Our starting design is a nanobody that rests against a largely helical face of a bacterial DUF721 domain-containing protein. The structures and binding effects we will follow are all computed, and none has been tested at the bench.

Here is the target: MHRRWMMPETIRGEMRPLGYLIELWASSLGIRKRLLEWRACCLWKEVVGEAIARHATAVGVQEGVLVVRVQSAPWRNELFFMKSDIVDKVNRKVGRKVIKDIRFIQ

And here is the nanobody: QVQLVESGGGLVQAGGSLRLSCAASGSSISRYVIGWYRQAPGKQRDFLAVILRLGITDYADSVKGRFTISRDNAKNTAYLQMNSLKVEDTAVYYCAAKSFGPNGYDYWGQGTQVTVSS

The two are predicted to dock like this:
């Protein structure tokens, strides 16, 4: 649909189907959330650096939790110690709080 | 904030050794992930070595077995021991400190020149 359908009127009093607008708003929030989660996942290597990224690969985001594959137990222990700091830096680079935690898997 | 100053560079013959130092001030080096990098004229800055806060290390394949990263928290200094140097190791060497906390910045030294002659 073109902008003519979506252009807001400057004068109040225009009637709109409230349920429809809530559904459109909720759908766009879900899409934006998934895009921001994807961006957070893609930022992993930039945030931790190439050396860490060689041993730890971001594989996805599940309910705000960044999932990172790390096969080496010593490397998992090091990264676990840095977990909250990495979350903060990822969110700062995304521009908002998208990631709440990191889960390390084998 | 941390300030980093590299030293120990210079001219060395191929096959020789050098030890670079990265002296930190303003904050404890133990709070950082420390890395060594180098940049030859006209080239991108290359990763060489990293030491994480609990002591795990890793190296670029090109220097593995020849270079050793370490740190001495009491002296607030990190080191890069470079052995079996080659002409292609000629570059400016930089240390970097990476923090992930609230000010999550990468801090860089000004660099030290290493020149390997044949």

Numbering runs sequentially along each chain, not by an antibody scheme. The binder's CDR2 loop lies over target W75, E78 and F81, while CDR3 reaches a hydrophobic patch around target V48 and I86. Each trial changes the best binder so far, which we call the reference.

We begin with F100R. The CDR3 phenylalanine nestles among target V47, V48, M82, D85 and I86. This variant is predicted to perform far worse than the reference. It cannot be placed reliably, but a charged side chain probably suits this greasy patch poorly.

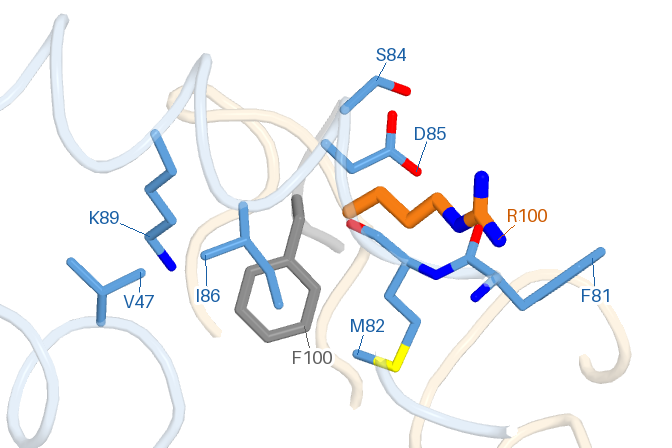
F100R is laid onto the earlier pose, with the old side chain gray, the new one orange, and target residues including V47, M82 and I86 blue. The close-ups each come from a single predicted structure, whose polar contacts are dashed; the discussion ignores those that don't recur across predictions.

Next is R53S, in CDR2, where the arginine leans on target F81 and forms a salt bridge with D85. The variant is expected to bind more tightly, and becomes the reference. Serine keeps the F81 contact and adds a backbone hydrogen bond to target E78, while binder R31 moves against F81 and takes over the bridge. The shorter side chain may make room for it.

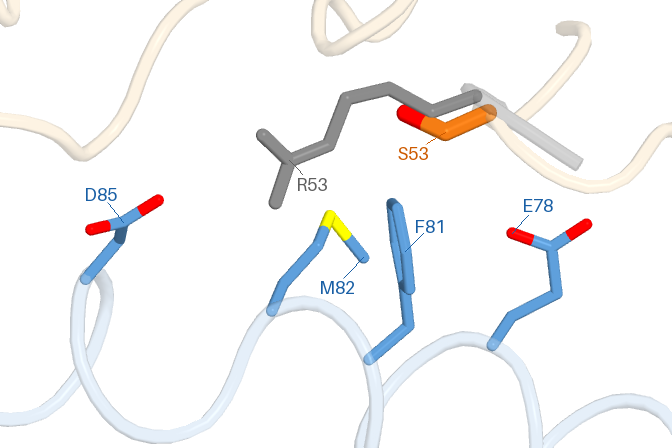
R53S appears beside target E78, F81 and D85.

Consider L52F, which enlarges a CDR2 leucine seated among target I52, W75, E78 and M82. It worsens predicted binding. The ring keeps those partners, but binder V33 loses target M82, and binder F47 and V50 lose target A51. The bulk seems to prop its neighbors away.

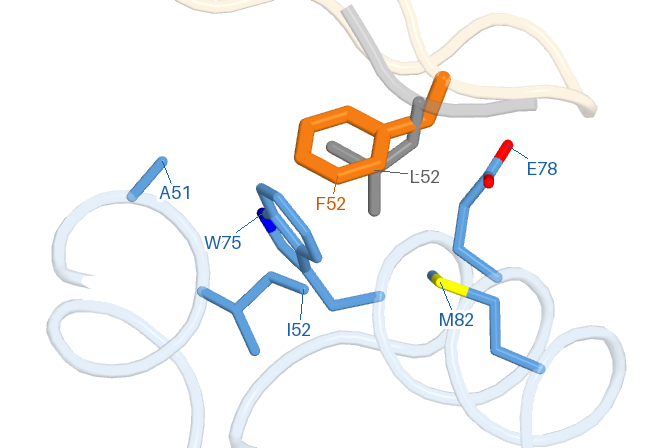
L52F is shown among target I52, W75, E78 and M82.

Now we try S53D, replacing the serine that meets target E78 and F81. Modeled binding drops sharply. No dependable structure emerges, though a negative charge would plausibly be repelled by target E78 and D85.

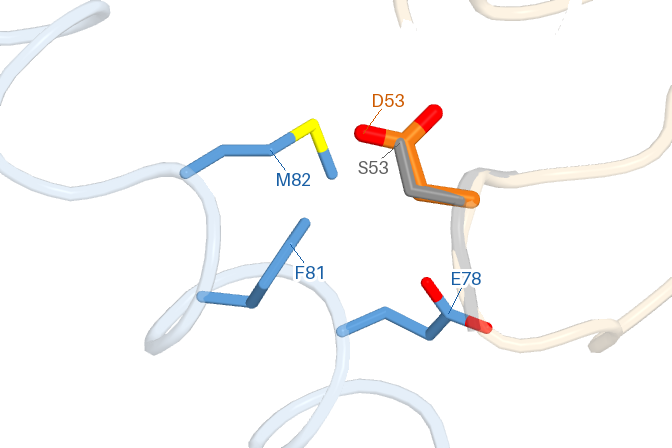
S53D is drawn with target E78, F81 and M82.

We then pair I56A with G101S. The CDR2 isoleucine touches target P74, W75 and E78, and the CDR3 glycine makes a backbone hydrogen bond to target R92. The pair is predicted to outperform the reference, so both changes stay. Alanine retains the packing and backbone bond at E78, serine only grazes target D85 and K89, and binder P102 gains target D88, although binder L52 loses target M82. The loops may settle more comfortably, but we cannot credit either change alone.

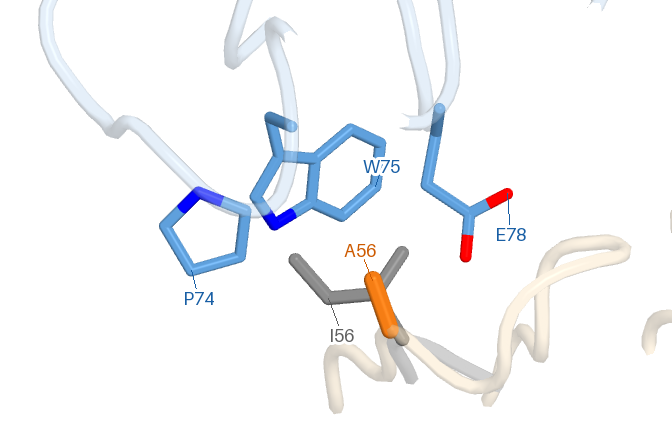
I56A appears with target P74, W75 and E78.

P102W replaces that CDR3 proline, which rests on target D88 and has a backbone hydrogen bond to R92. This variant is computed to bind less tightly. Tryptophan lies against R92 but gives up both earlier interactions, perhaps because proline was shaping the turn.

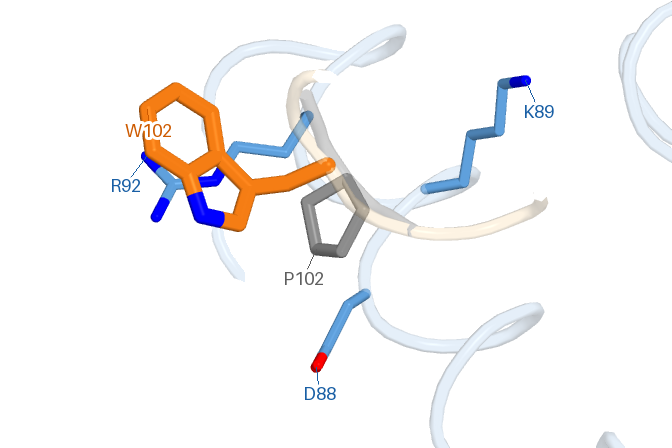
P102W is shown near target D88, K89 and R92.

Consider L52F again, now that the leucine touches target I52, W75 and E78. Here too it weakens predicted binding. The ring adds target A51 and M82, but framework residues F47 and V50 again lose A51, and binder K98 loses target V48. Crowding remains the likely explanation.

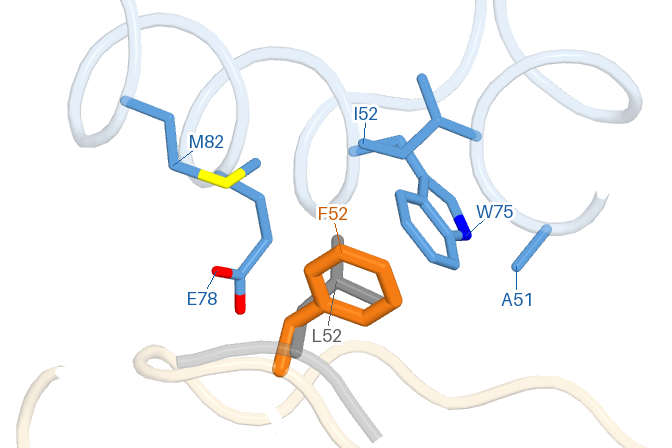
L52F is drawn among target A51, I52, W75 and M82.

We try L52I at the same spot, keeping the size and moving the branch. Modeled binding falls steeply. The new side chain trades target I52 for P74, binder R31 and S53 leave target F81, and the R31 bridge to target D85 breaks. Shape apparently matters as much as volume.

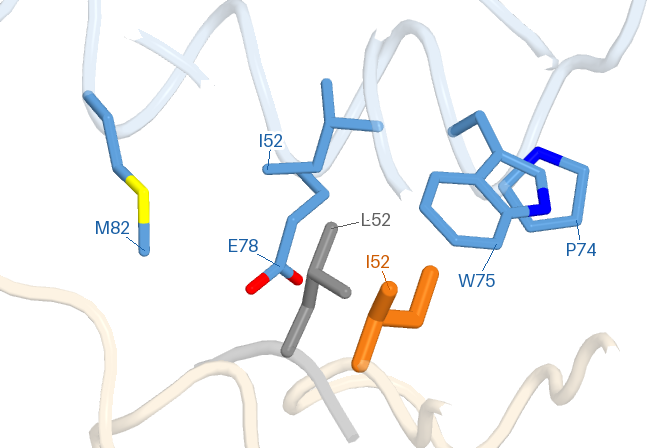
L52I appears among target I52, P74, W75 and E78.

Back in CDR3, S99R comes with G104L. The serine has a backbone hydrogen bond to target K89, which the glycine just brushes. The variant is predicted to fare worse than the reference. Arginine bridges to target D85 while binder R31 loses its own bridge there, and leucine finds no lasting partner. The arginines may compete, though either change could carry the cost.

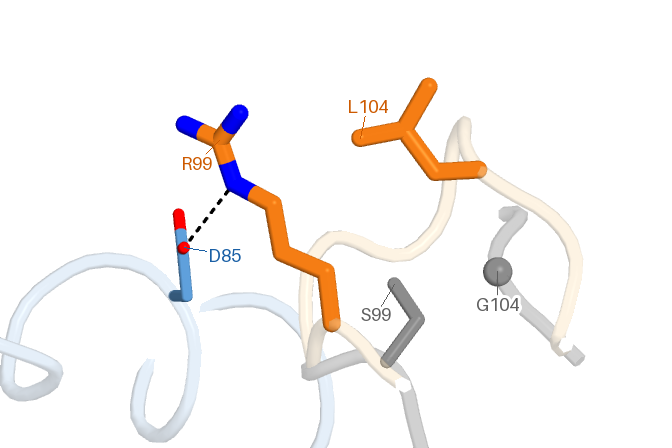
S99R and G104L are shown with target D85.

V33F enlarges a CDR1 valine that only skims target I52 and M82. The expected result is looser binding. The ring packs against both residues, and binder R31 also gains M82, so the contacts do not explain the loss.

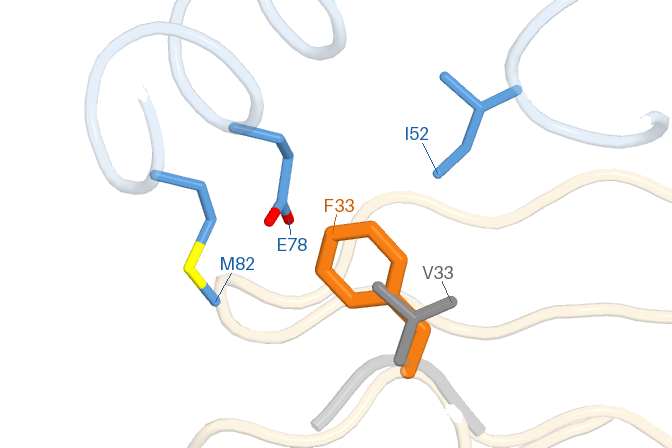
V33F is drawn beside target I52, E78 and M82.

Consider K98Y with S99Q, in CDR3, where lysine lies against target V48 and serine has its backbone bond to target K89. Together they greatly worsen predicted binding. Tyrosine hardly reaches V48, and glutamine holds nothing consistently. Losing these supports beside binder F100 may be the trouble.

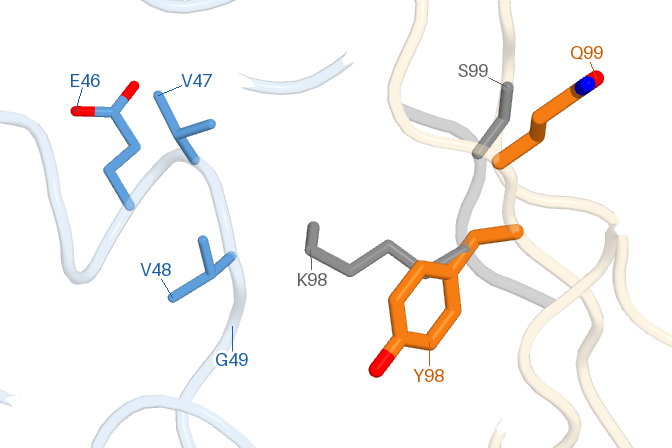
K98Y and S99Q appear near target E46, V47, V48 and G49.

We try K98F with S99L, replacing those same partners of target V48 and K89. Computed binding drops sharply. Phenylalanine makes only glancing contact with both, and leucine with K89. Hydrophobicity seems little help without a snug fit.

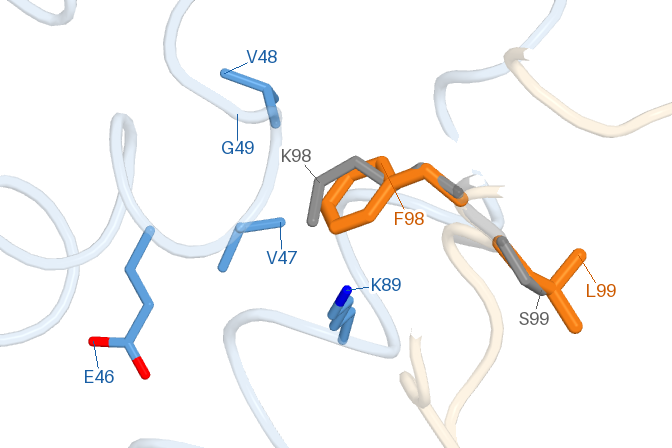
K98F and S99L are shown with target V47, V48 and K89.

L54H and S101E span CDR2 and CDR3. The leucine covers target N77, E78 and F81, with a backbone bond to E78, while the serine lightly touches target D85 and K89. This variant is predicted to perform far worse than the reference, and its placement is uncertain. Histidine may pack poorly, or glutamate may be repelled by D85; we cannot separate them.

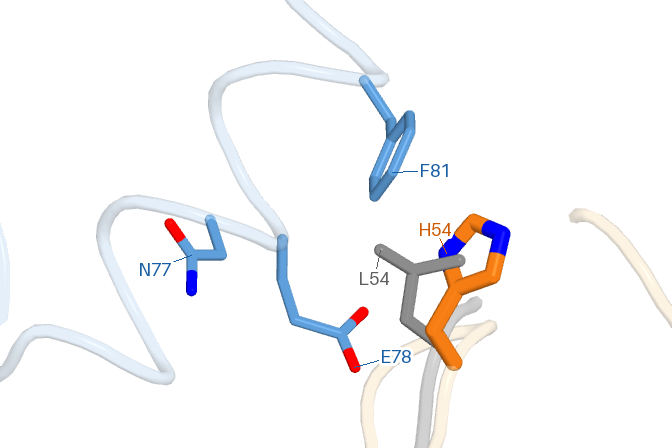
L54H is drawn against target N77, E78 and F81.

G104Q changes only the CDR3 glycine at the fringe of target K89. The variant is expected to bind less tightly. Glutamine makes no stable contact, just as leucine made none, which suggests that glycine's small size or flexibility serves the loop.

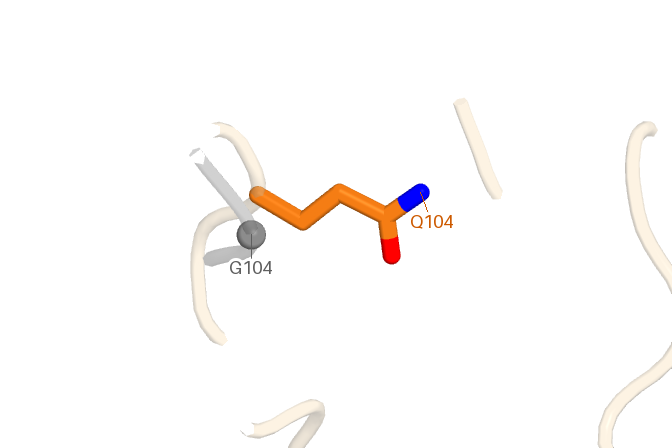
G104Q is shown with no target residue close enough to draw.

Consider S53P, at the CDR2 serine that touches target F81 and has a backbone bond to E78. It improves predicted binding and joins the reference. Proline gives up that bond but packs against target F81 and M82, and binder R31 gains a hydrogen bond to the F81 backbone. A compact, uncharged ring probably fits this surface and may steady the loop.

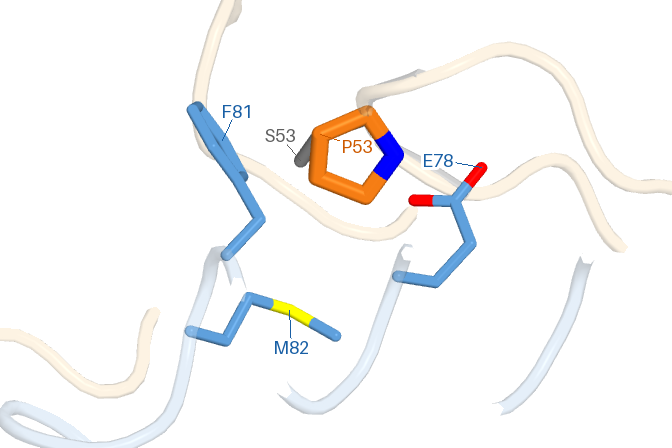
S53P appears beside target E78, F81 and M82.

We try L52Y with G55D, both in CDR2. The leucine sits among target I52, W75 and E78, and the glycine's backbone bonds to E78. Modeled binding falls a long way, leaving no trustworthy arrangement to inspect. Tyrosine may crowd the site, aspartate may repel E78, or both.

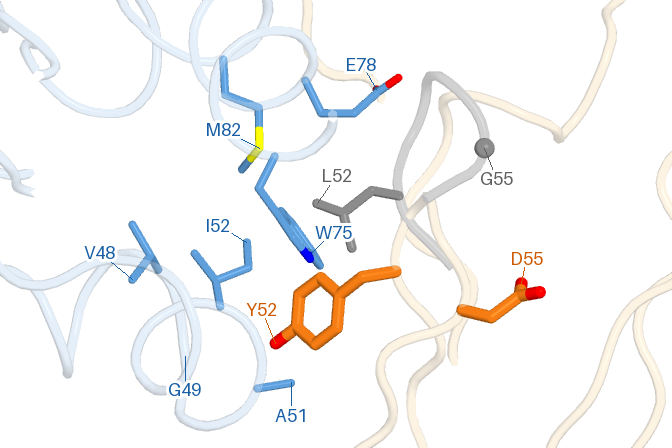
L52Y and G55D are drawn with target I52, W75, E78 and M82.

The best design therefore carries R53P, reached by way of serine, together with I56A and G101S. It is predicted to bind far better than the start, with a confidently modeled interface.

Its sequence is: QVQLVESGGGLVQAGGSLRLSCAASGSSISRYVIGWYRQAPGKQRDFLAVILPLGATDYADSVKGRFTISRDNAKNTAYLQMNSLKVEDTAVYYCAAKSFSPNGYDYWGQGTQVTVSS

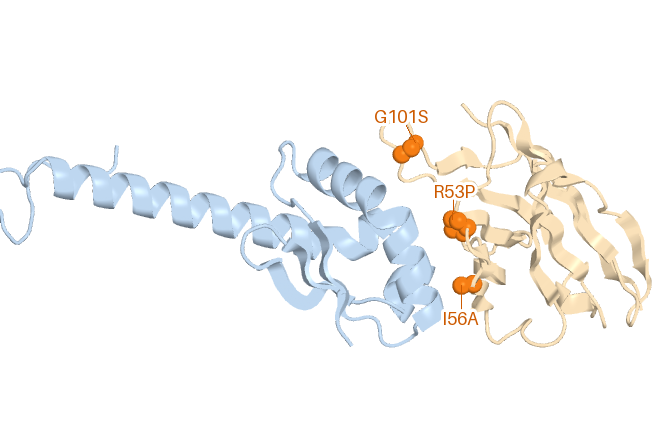
The final complex shows the target in pale blue and the binder in pale orange, with R53P, I56A and G101S as orange spheres.

So what does this target want? The predictions favor hydrophobic anchors that fit closely: phenylalanine at binder position 100, against target V47, V48, M82 and I86, and leucine at binder position 52, against target I52 and W75. They favor a compact, uncharged residue at binder 53, with R31 supplying the bridge to target D85. Binder L54, G55 and A56 hold target E78 through their backbones, and binder D58 pairs with target R54 and H55. In CDR3, they favor keeping K98, S99, P102 and G104.

They disfavor arginine at binder 100, aspartate at 53, aromatic rings at 33, 52 or 102, and even isoleucine at 52. New acids at 55 or 101 and aromatics at 98 also look unpromising, though we see them only in paired changes. Across this face, the predictions reward fit over added bulk.